# Tuning a nanobody against a Mycolicibacterium PASTA domain protein

The target was a PASTA domain-containing protein from Mycolicibacterium.

Target sequence: MCVNAVACSSSEPPAEEPGFVMPSLVGQYWTDAYPELVNEGWSGTLEKLPSSAAGPENSNRIIMQDPPAGTRIDSETVITLRFGA

Starting nanobody, numbered sequentially along the chain: QVQLQESGGGLVQAGGSLRLSCTTSGLDISFYLLSWFRQAPGEEREFVGAILGGPRWTDYADSVKGRFTISRDNAKNTFYLQMNSLKTEDTAVYYCAASRKLGSYDEDSYDYWGQGTQVTVSS

Modelled complex:
């Protein structure tokens, strides 16, 4: 219902939600994560942080991602990843 | 069988330019970290730079930043090293390499290597 003083100043057009949901990548290898991102439509820039020691079980796995899983992203979103060394 | 083959090496005068190519077969470079290394006589092999085959990202050793550029042509499964403002200390055998591991640039992390191409920079 329209309820504000500007008489439904709902000037929002119908939303066209571009993009897709950021998947959960932490714990994955690049060779699994990258195809998943491409299948969602991502073609943006990767910002790869310096790797960090994270124990042998995390060697070469993603240990941090930004945006977090569940975030709405689009094809041009900059994705930041850190890998275990 | 995966194969990487360097080409474009040779003799060039200091201050000159040279472009190396790495032609690959048996792999889709889109999914790999693609790198150049070099080894001068009596030295250990050293990292020169890298490009990711898929997303936009590159990295370079400090000694070559601003002078060397890595690029790729995924349709040809080929990546390149453009070397400008060459110095005699750039003289080395240059190797291309590919890895599925993004955690380090250690030689042991790379799955595939080329045979090397000699670059000689004369003064």
């Amino acid at each position: 219902m329209c309820v504000n003083a500007v008489a439904c100043s709902s000037s929002e057009p119908p939303a066209e939600e571009p993009g897709f949901v950021m998947p959960s990548l932490v714990g994955q290898y690049w060779t699994d994560a990258y195809p998943e991102l491409v299948n969602e439509g991502w073609s943006g820039t990767l910002e790869k942080l310096p790797s960090s020691a994270a124990g042998p079980e995390n060697s070469n796995r993603i240990i941090m991602q930004d945006p977090p899983a569940g975030t709405r992203i689009d094809s041009e979103t900059v994705i930041t990843l850190r890998f275990g060394a | 069988q995966v194969q990487l083959q360097e080409s474009g090496g040779g003799l060039v005068q200091a201050g000159g330019s040279l472009r190396l190519s790495c032609t690959t077969s048996g792999l889709d470079i889109s999914f790999y970290l693609l790198s150049w290394f070099r080894q001068a006589p009596g030295e250990e092999r050293e990292f020169v730079g890298a490009i990711l085959g898929g997303p936009r990202w590159t990295d370079y050793a400090d000694s070559v930043k601003g002078r060397f550029t890595i690029s790729r042509d995924n349709a040809k499964n080929t990546f390149y090293l453009q070397m400008n403002s060459l110095k005699t200390e750039d003289t080395a055998v240059y190797y291309c390499a590919a890895s599925r591991k993004l955690g380090s640039y250690d030689e042991d992390s790379y799955d595939y290597w080329g045979q090397g191409t000699q670059v000689t920079v004369s003064s």

All structures and binding effects described here were computed, and none was measured.

## The CDR3 and CDR1 contacts

The first mutant carried L102E in the binder's CDR3. L102 lay against target W30, K48 and F83, and its backbone hydrogen-bonded to K48. Predicted affinity fell sharply, and the starting sequence remained the working design. No reliable bound pose emerged. Although a lysine was nearby, a carboxylate was probably a poor substitute for leucine between two aromatic rings.

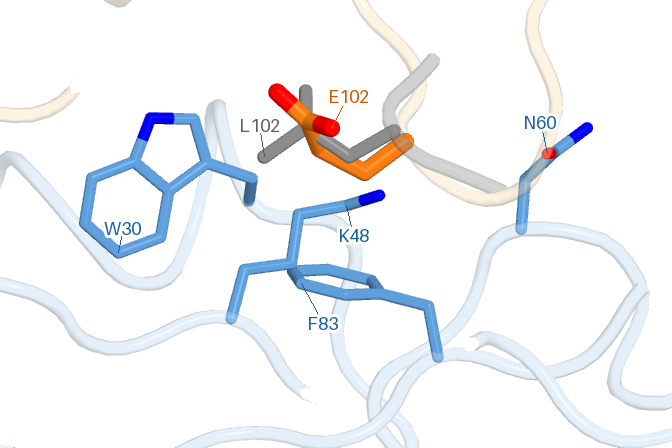
L102E is shown with target W30, K48, N60 and F83, the old side chain in gray, the new one in orange and target residues in blue. In every panel, a dashed line is a polar contact in that particular model; a bond that most other predictions lack is treated as absent in the text.

Next came F31Y+K101L. F31 in CDR1 rested on Y34 and P35 of a target helix, while K101 in CDR3 lay against target N60. Predicted affinity rose, and this mutant became the working design. Both new residues kept their predecessors' partners, so the contacts did not explain the gain. Tyrosine preserved the ring and leucine removed a charge that may have been costly near the interface, but neither could be credited separately.

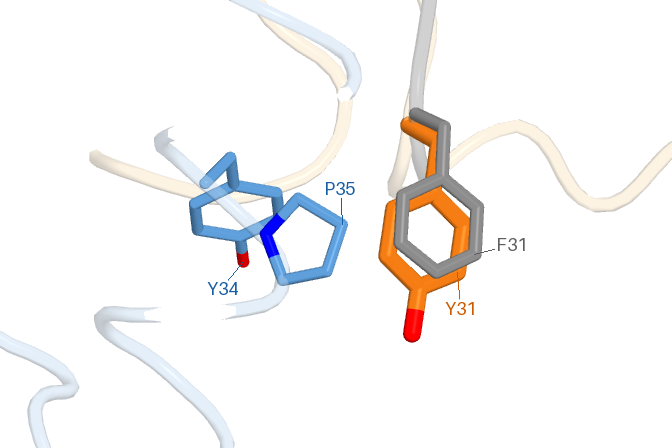
F31Y is shown with target Y34 and P35.

R100K changed a CDR3 residue that leaned on target T31. Predicted affinity held about level, and the working design kept its arginine. Lysine made the same contact, suggesting that either long, positively charged side chain could serve here.

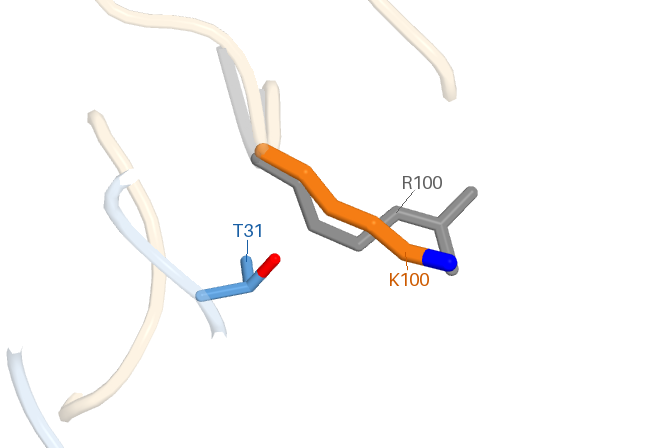
R100K is shown beside target T31.

Y31F+G103M altered the ring on target Y34 and P35 together with a CDR3 glycine whose backbone hydrogen-bonded to target S51 and N60. A steep fall in predicted affinity followed, and the pair was dropped. The binder shifted: M103 settled on target W30 and F83, F31 moved to target V38 and N39, and the backbone of binder S30 bonded to target Y34. Binder W57, R100 and L101 lost their packing. Since phenylalanine had sat on Y34 and P35 in the starting design, the bulky methionine was the likelier cause.

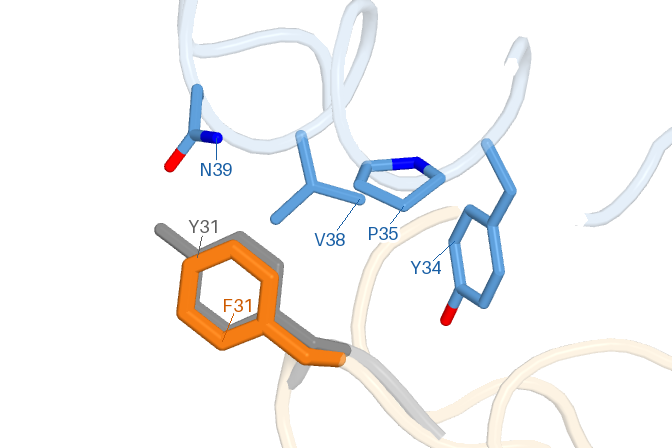
Y31F is shown with target Y34, P35, V38 and N39, with the old binder superimposed on the new pose.

## CDR2 and the strand bearing target K48

In CDR2, L52E replaced a leucine that packed against target W30. Predicted affinity fell a long way, so the working design was unchanged. The glutamate hydrogen-bonded to W30 in place of packing on it, and binder R56 found the backbone of target S43, but binder G103 lost its bond to target N60. In this setting, the new polar contacts apparently did not repay the lost packing and the disturbance to CDR3.

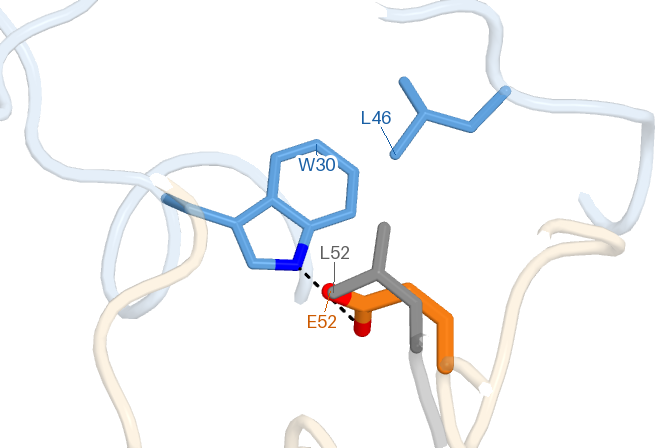
L52E is shown with target W30 and L46.

W57F+S104N combined a CDR2 substitution, where W57 lay on target K48, with one in CDR3, where S104 only grazed target S51 and N60. This pair raised predicted affinity and was carried forward. F57 packed on target L46 as well as K48. N104 hydrogen-bonded to target S51, N60 and the backbone of G84, and its own backbone also engaged N60. Nearby, binder L101 moved from target N60 to Y29, the backbone bond to target K48 passed from binder L102 to G103, and binder P55 left target L46. Asparagine reaches farther than serine and its amide both donates and accepts hydrogen bonds, which plausibly suited this polar patch, though F57 may also have contributed.

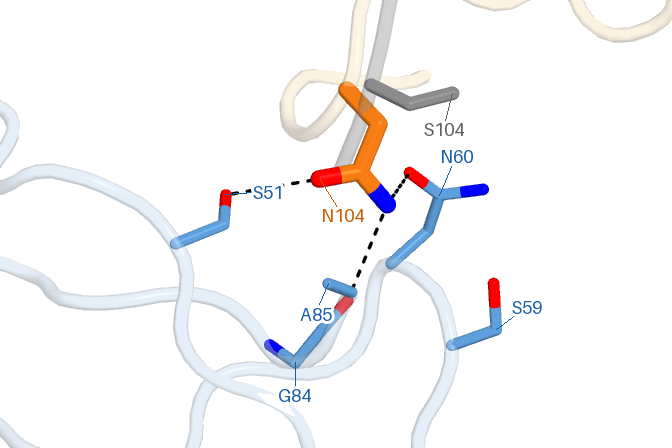
S104N is shown with target S51, S59, N60, G84 and A85.

Y105S removed a CDR3 ring that rested on target K48. Predicted affinity fell heavily, and tyrosine stayed. The serine made no lasting contact with the target. Binder G103 lost its bond to target K48, binder N104 lost its bond to target S51, and binder L101 slipped back from target Y29 to N60. These wider changes suggested that the tyrosine helped hold CDR3 in shape.

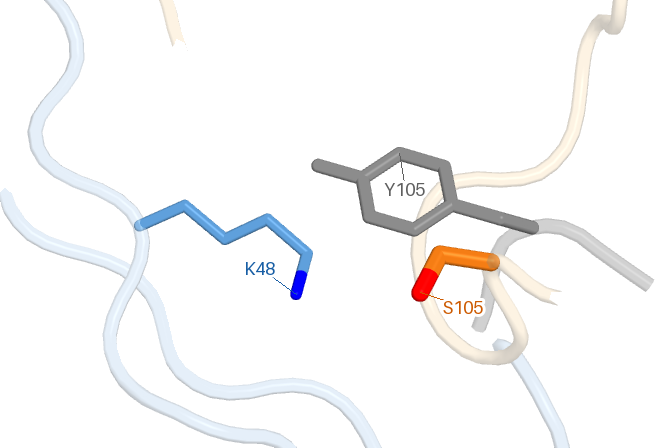
Y105S is shown beside target K48.

L102V+G103Y changed the leucine on target W30, K48 and F83 and the adjacent glycine, whose backbone now bonded to K48. The result was a large fall in predicted affinity, and neither substitution was kept. The mutant could not be placed on the target with confidence. A tyrosine may not have fitted where the backbone ran so close to the target, although the shorter valine could also have played a part.

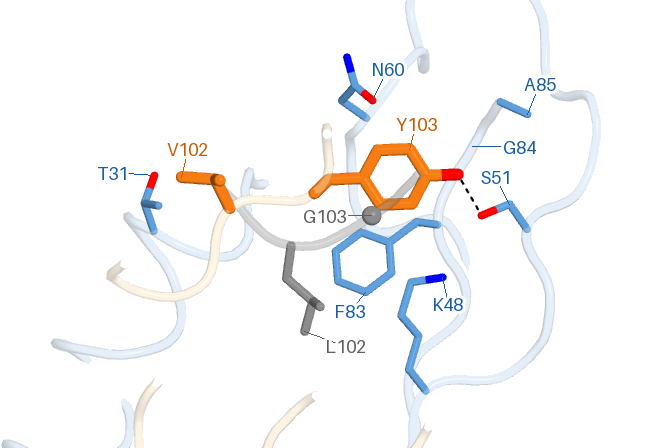
L102V+G103Y is shown with target T31, K48, S51, N60, F83, G84 and A85.

The next mutant was R56F+Y105F. R56 in CDR2 made backbone-to-backbone hydrogen bonds with target G44 and L46, packed on G44 and T45, hydrogen-bonded to T45 and formed a salt bridge with target E76. Y105 lay on target K48. Predicted affinity fell far below that of the working design, which was retained. F56 preserved the backbone pairing and the packing on T45 but could supply neither of arginine's polar side-chain contacts. F105 scarcely reached K48, and binder N104 lost its bond to target S51 and its backbone bond to target N60. Either substitution could have been responsible.

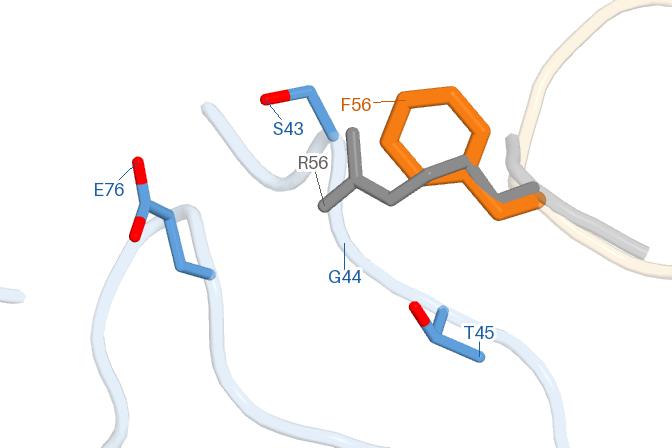
R56F is shown with target S43, G44, T45 and E76.

P55Q+L102V replaced a CDR2 proline nestled against target W30, Y34 and W42, along with the leucine on target W30, K48 and F83. Predicted affinity fell, and the mutant was set aside. V102 kept all of leucine's packing partners and made a backbone bond to K48. Q55 touched target W42 and L46 and bonded to the L46 backbone, but it left W30 and Y34, and binder R56 lost its pairing with target G44. This pointed tentatively to the proline, whose rigid ring suits an aromatic surface and may have positioned its neighbor. Valine's intact contacts also made G103Y the stronger suspect in L102V+G103Y.

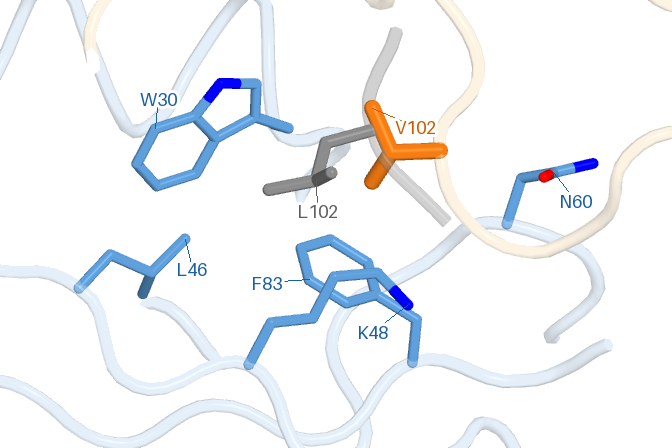
L102V is shown with target W30, L46, K48, N60 and F83.

## The loops around target W30 and Y34

L52E was tried again, now in a binder containing F57 and N104, with L52 still packed on target W30. This time predicted affinity rose, and the glutamate joined the working design. E52 both hydrogen-bonded to W30 and packed against it, while binder P55 gave up its contact with that ring. Binder R100 gained a backbone-to-backbone bond with target T31, and binder D106 bonded to target N60. The rearranged loops had perhaps let glutamate accept a hydrogen bond from the indole without sacrificing packing. The same substitution thus had opposite predicted effects in two closely related binders.

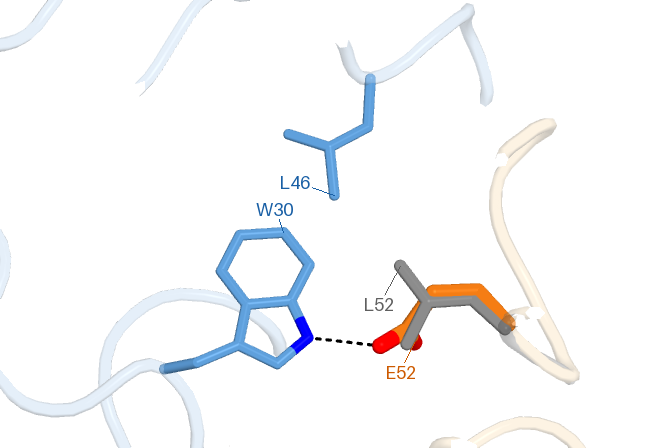
L52E is shown in the binder containing F57 and N104, with target W30 and L46.

G103V on its own changed the glycine whose backbone bonded to target K48. It brought a severe fall in predicted affinity and was discarded. Valine kept that bond, added one to target S51 and packed on target N60 and F83. Elsewhere, however, binder E52 stopped packing on target W30 and binder R100 lost its backbone bonds to target T31. Making room for a side chain probably displaced the surrounding loops, an explanation that also fitted the methionine and tyrosine mutants. New local contacts were a poor guide to the whole interface.

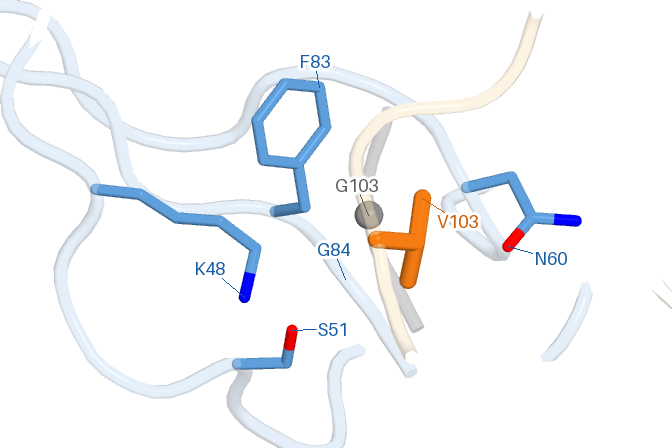
G103V is shown with target K48, S51, N60, F83 and G84.

G54L+Y105W enlarged two residues at the margins: G54 in CDR2 brushed target Y34, and Y105 by now only skimmed target K48. Predicted affinity fell drastically, leaving the working design as it was. No dependable pose was found, so the cause was unclear. Glycine may have been needed for the CDR2 turn, or tryptophan may have been too large to support CDR3 as tyrosine did.

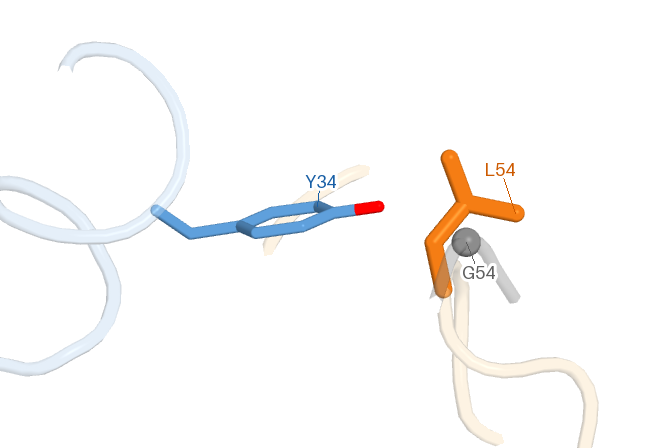
G54L is shown beside target Y34.

With Y31L, the CDR1 ring on target Y34 and P35 gave way to an aliphatic side chain. Predicted affinity fell, and Y31 was kept. Leucine made only glancing contact with Y34 and none with P35. A flat aromatic ring evidently covered this part of the helix better than a shorter, branched group.

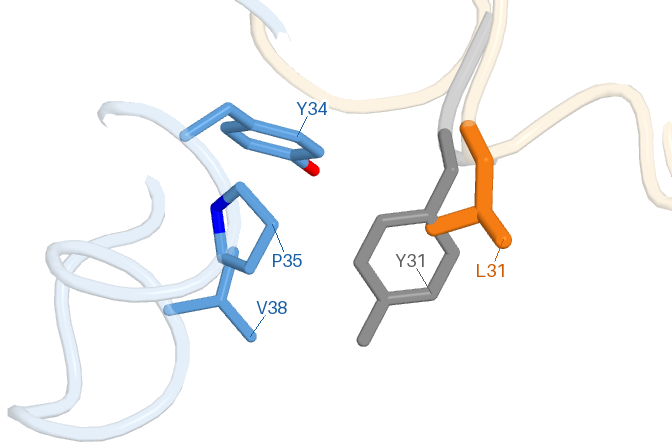
Y31L is shown with target Y34, P35 and V38.

S30D+E52A changed a CDR1 serine that barely reached target Y34 and the glutamate that bonded to and packed on target W30. The mutant's predicted affinity fell, and it was not adopted. D30 remained peripheral, while A52 had no steady target contact. Binder P55 returned to W30, but binder R100 lost its hold on target T31. Removing the glutamate seemed the likelier cause, though an effect of the added charge in CDR1 could not be excluded.

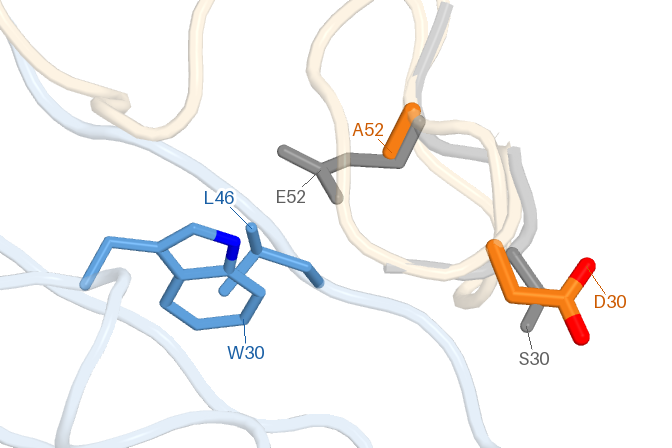
E52A, from S30D+E52A, is shown with target W30 and L46.

E52L+L101K restored two starting residues, replacing the glutamate on target W30 and the leucine on target Y29. Here predicted affinity fell, so E52 and L101 stayed. L52 packed on W30 without a hydrogen bond, and K101 only brushed target W30 and T31. Binder Y31 lost target P35, and binder R100 lost its packing and backbone pairing with target T31. The fall agreed with the earlier gain from L52E, but the lysine's share was not separable.

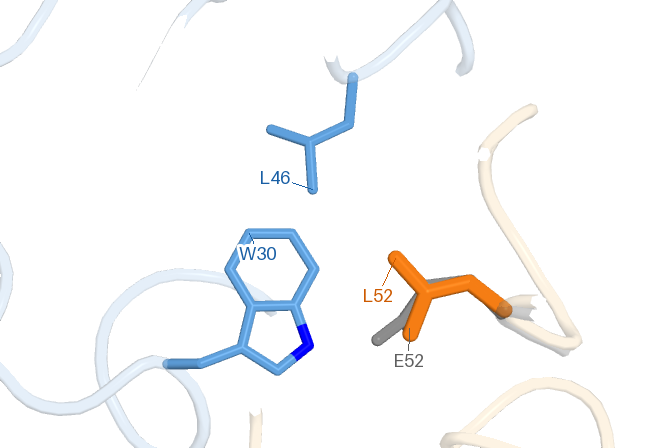
E52L is shown with target W30 and L46.

R56G removed the side chain from a residue that packed on target T45 and paired its backbone with target G44 and L46. Predicted affinity fell sharply, and arginine was retained. No trustworthy pose remained. Glycine can form the same backbone bonds in principle, so the loss of packing or its extra flexibility probably undermined the pairing.

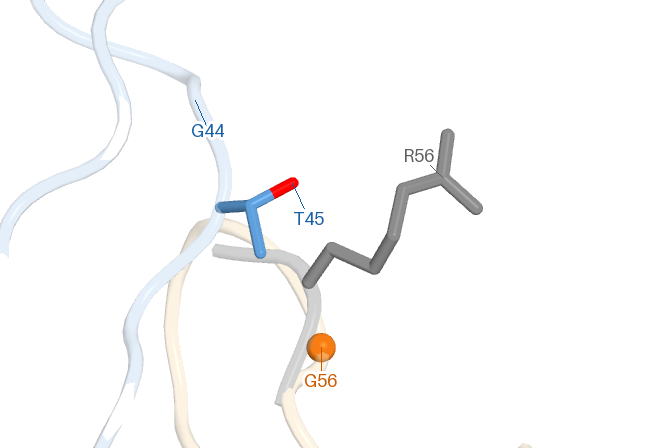
R56G is shown with target G44 and T45, with the mutant superimposed on the earlier design's pose.

## What the target wants from a binder

The best design carried F31Y+L52E+W57F+K101L+S104N. Its predicted affinity was far above that of the starting nanobody, and its interface was modelled with confidence.

Final sequence: QVQLQESGGGLVQAGGSLRLSCTTSGLDISYYLLSWFRQAPGEEREFVGAIEGGPRFTDYADSVKGRFTISRDNAKNTFYLQMNSLKTEDTAVYYCAASRLLGNYDEDSYDYWGQGTQVTVSS

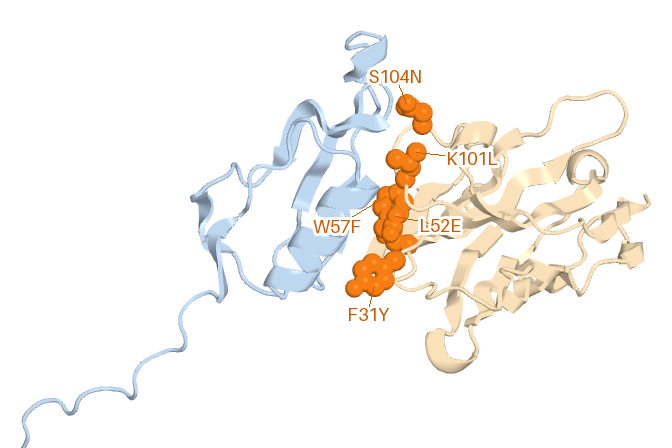
The whole final complex is shown with the target in pale blue, the binder in pale orange and the side chains that differ from the start as orange spheres.

On the target's aromatic face, the predictions favored a nonpolar residue at binder position 102, with leucine against target W30, K48 and F83. They also favored an aromatic ring at binder 31 on target Y34 and P35, and proline at binder 55 against target Y34 and W42. Glutamate at binder 52 suited target W30, but only once F57 and N104 were present.

Along the target strand, the predictions favored arginine at binder 56, with its backbone paired to target G44 and L46. In CDR3 they favored glycine at 103, bonded to target K48, and tyrosine at 105, apparently as a support for the loop. Binder N104 and D106 supplied polar partners for target N60, with N104 also reaching target S51 and G84. N104, F57 on target L46 and K48, and L101 on target Y29 each entered as part of a pair, so their individual worth remained uncertain. Binder 100, beside target T31, tolerated lysine as well as arginine when tested.

The predictions argued against a negative charge at binder 102, added bulk at 103, and cutting back the side chains at 31, 56 or 105. They also disfavored new contacts that came at the cost of the neighboring loops' hold on the target.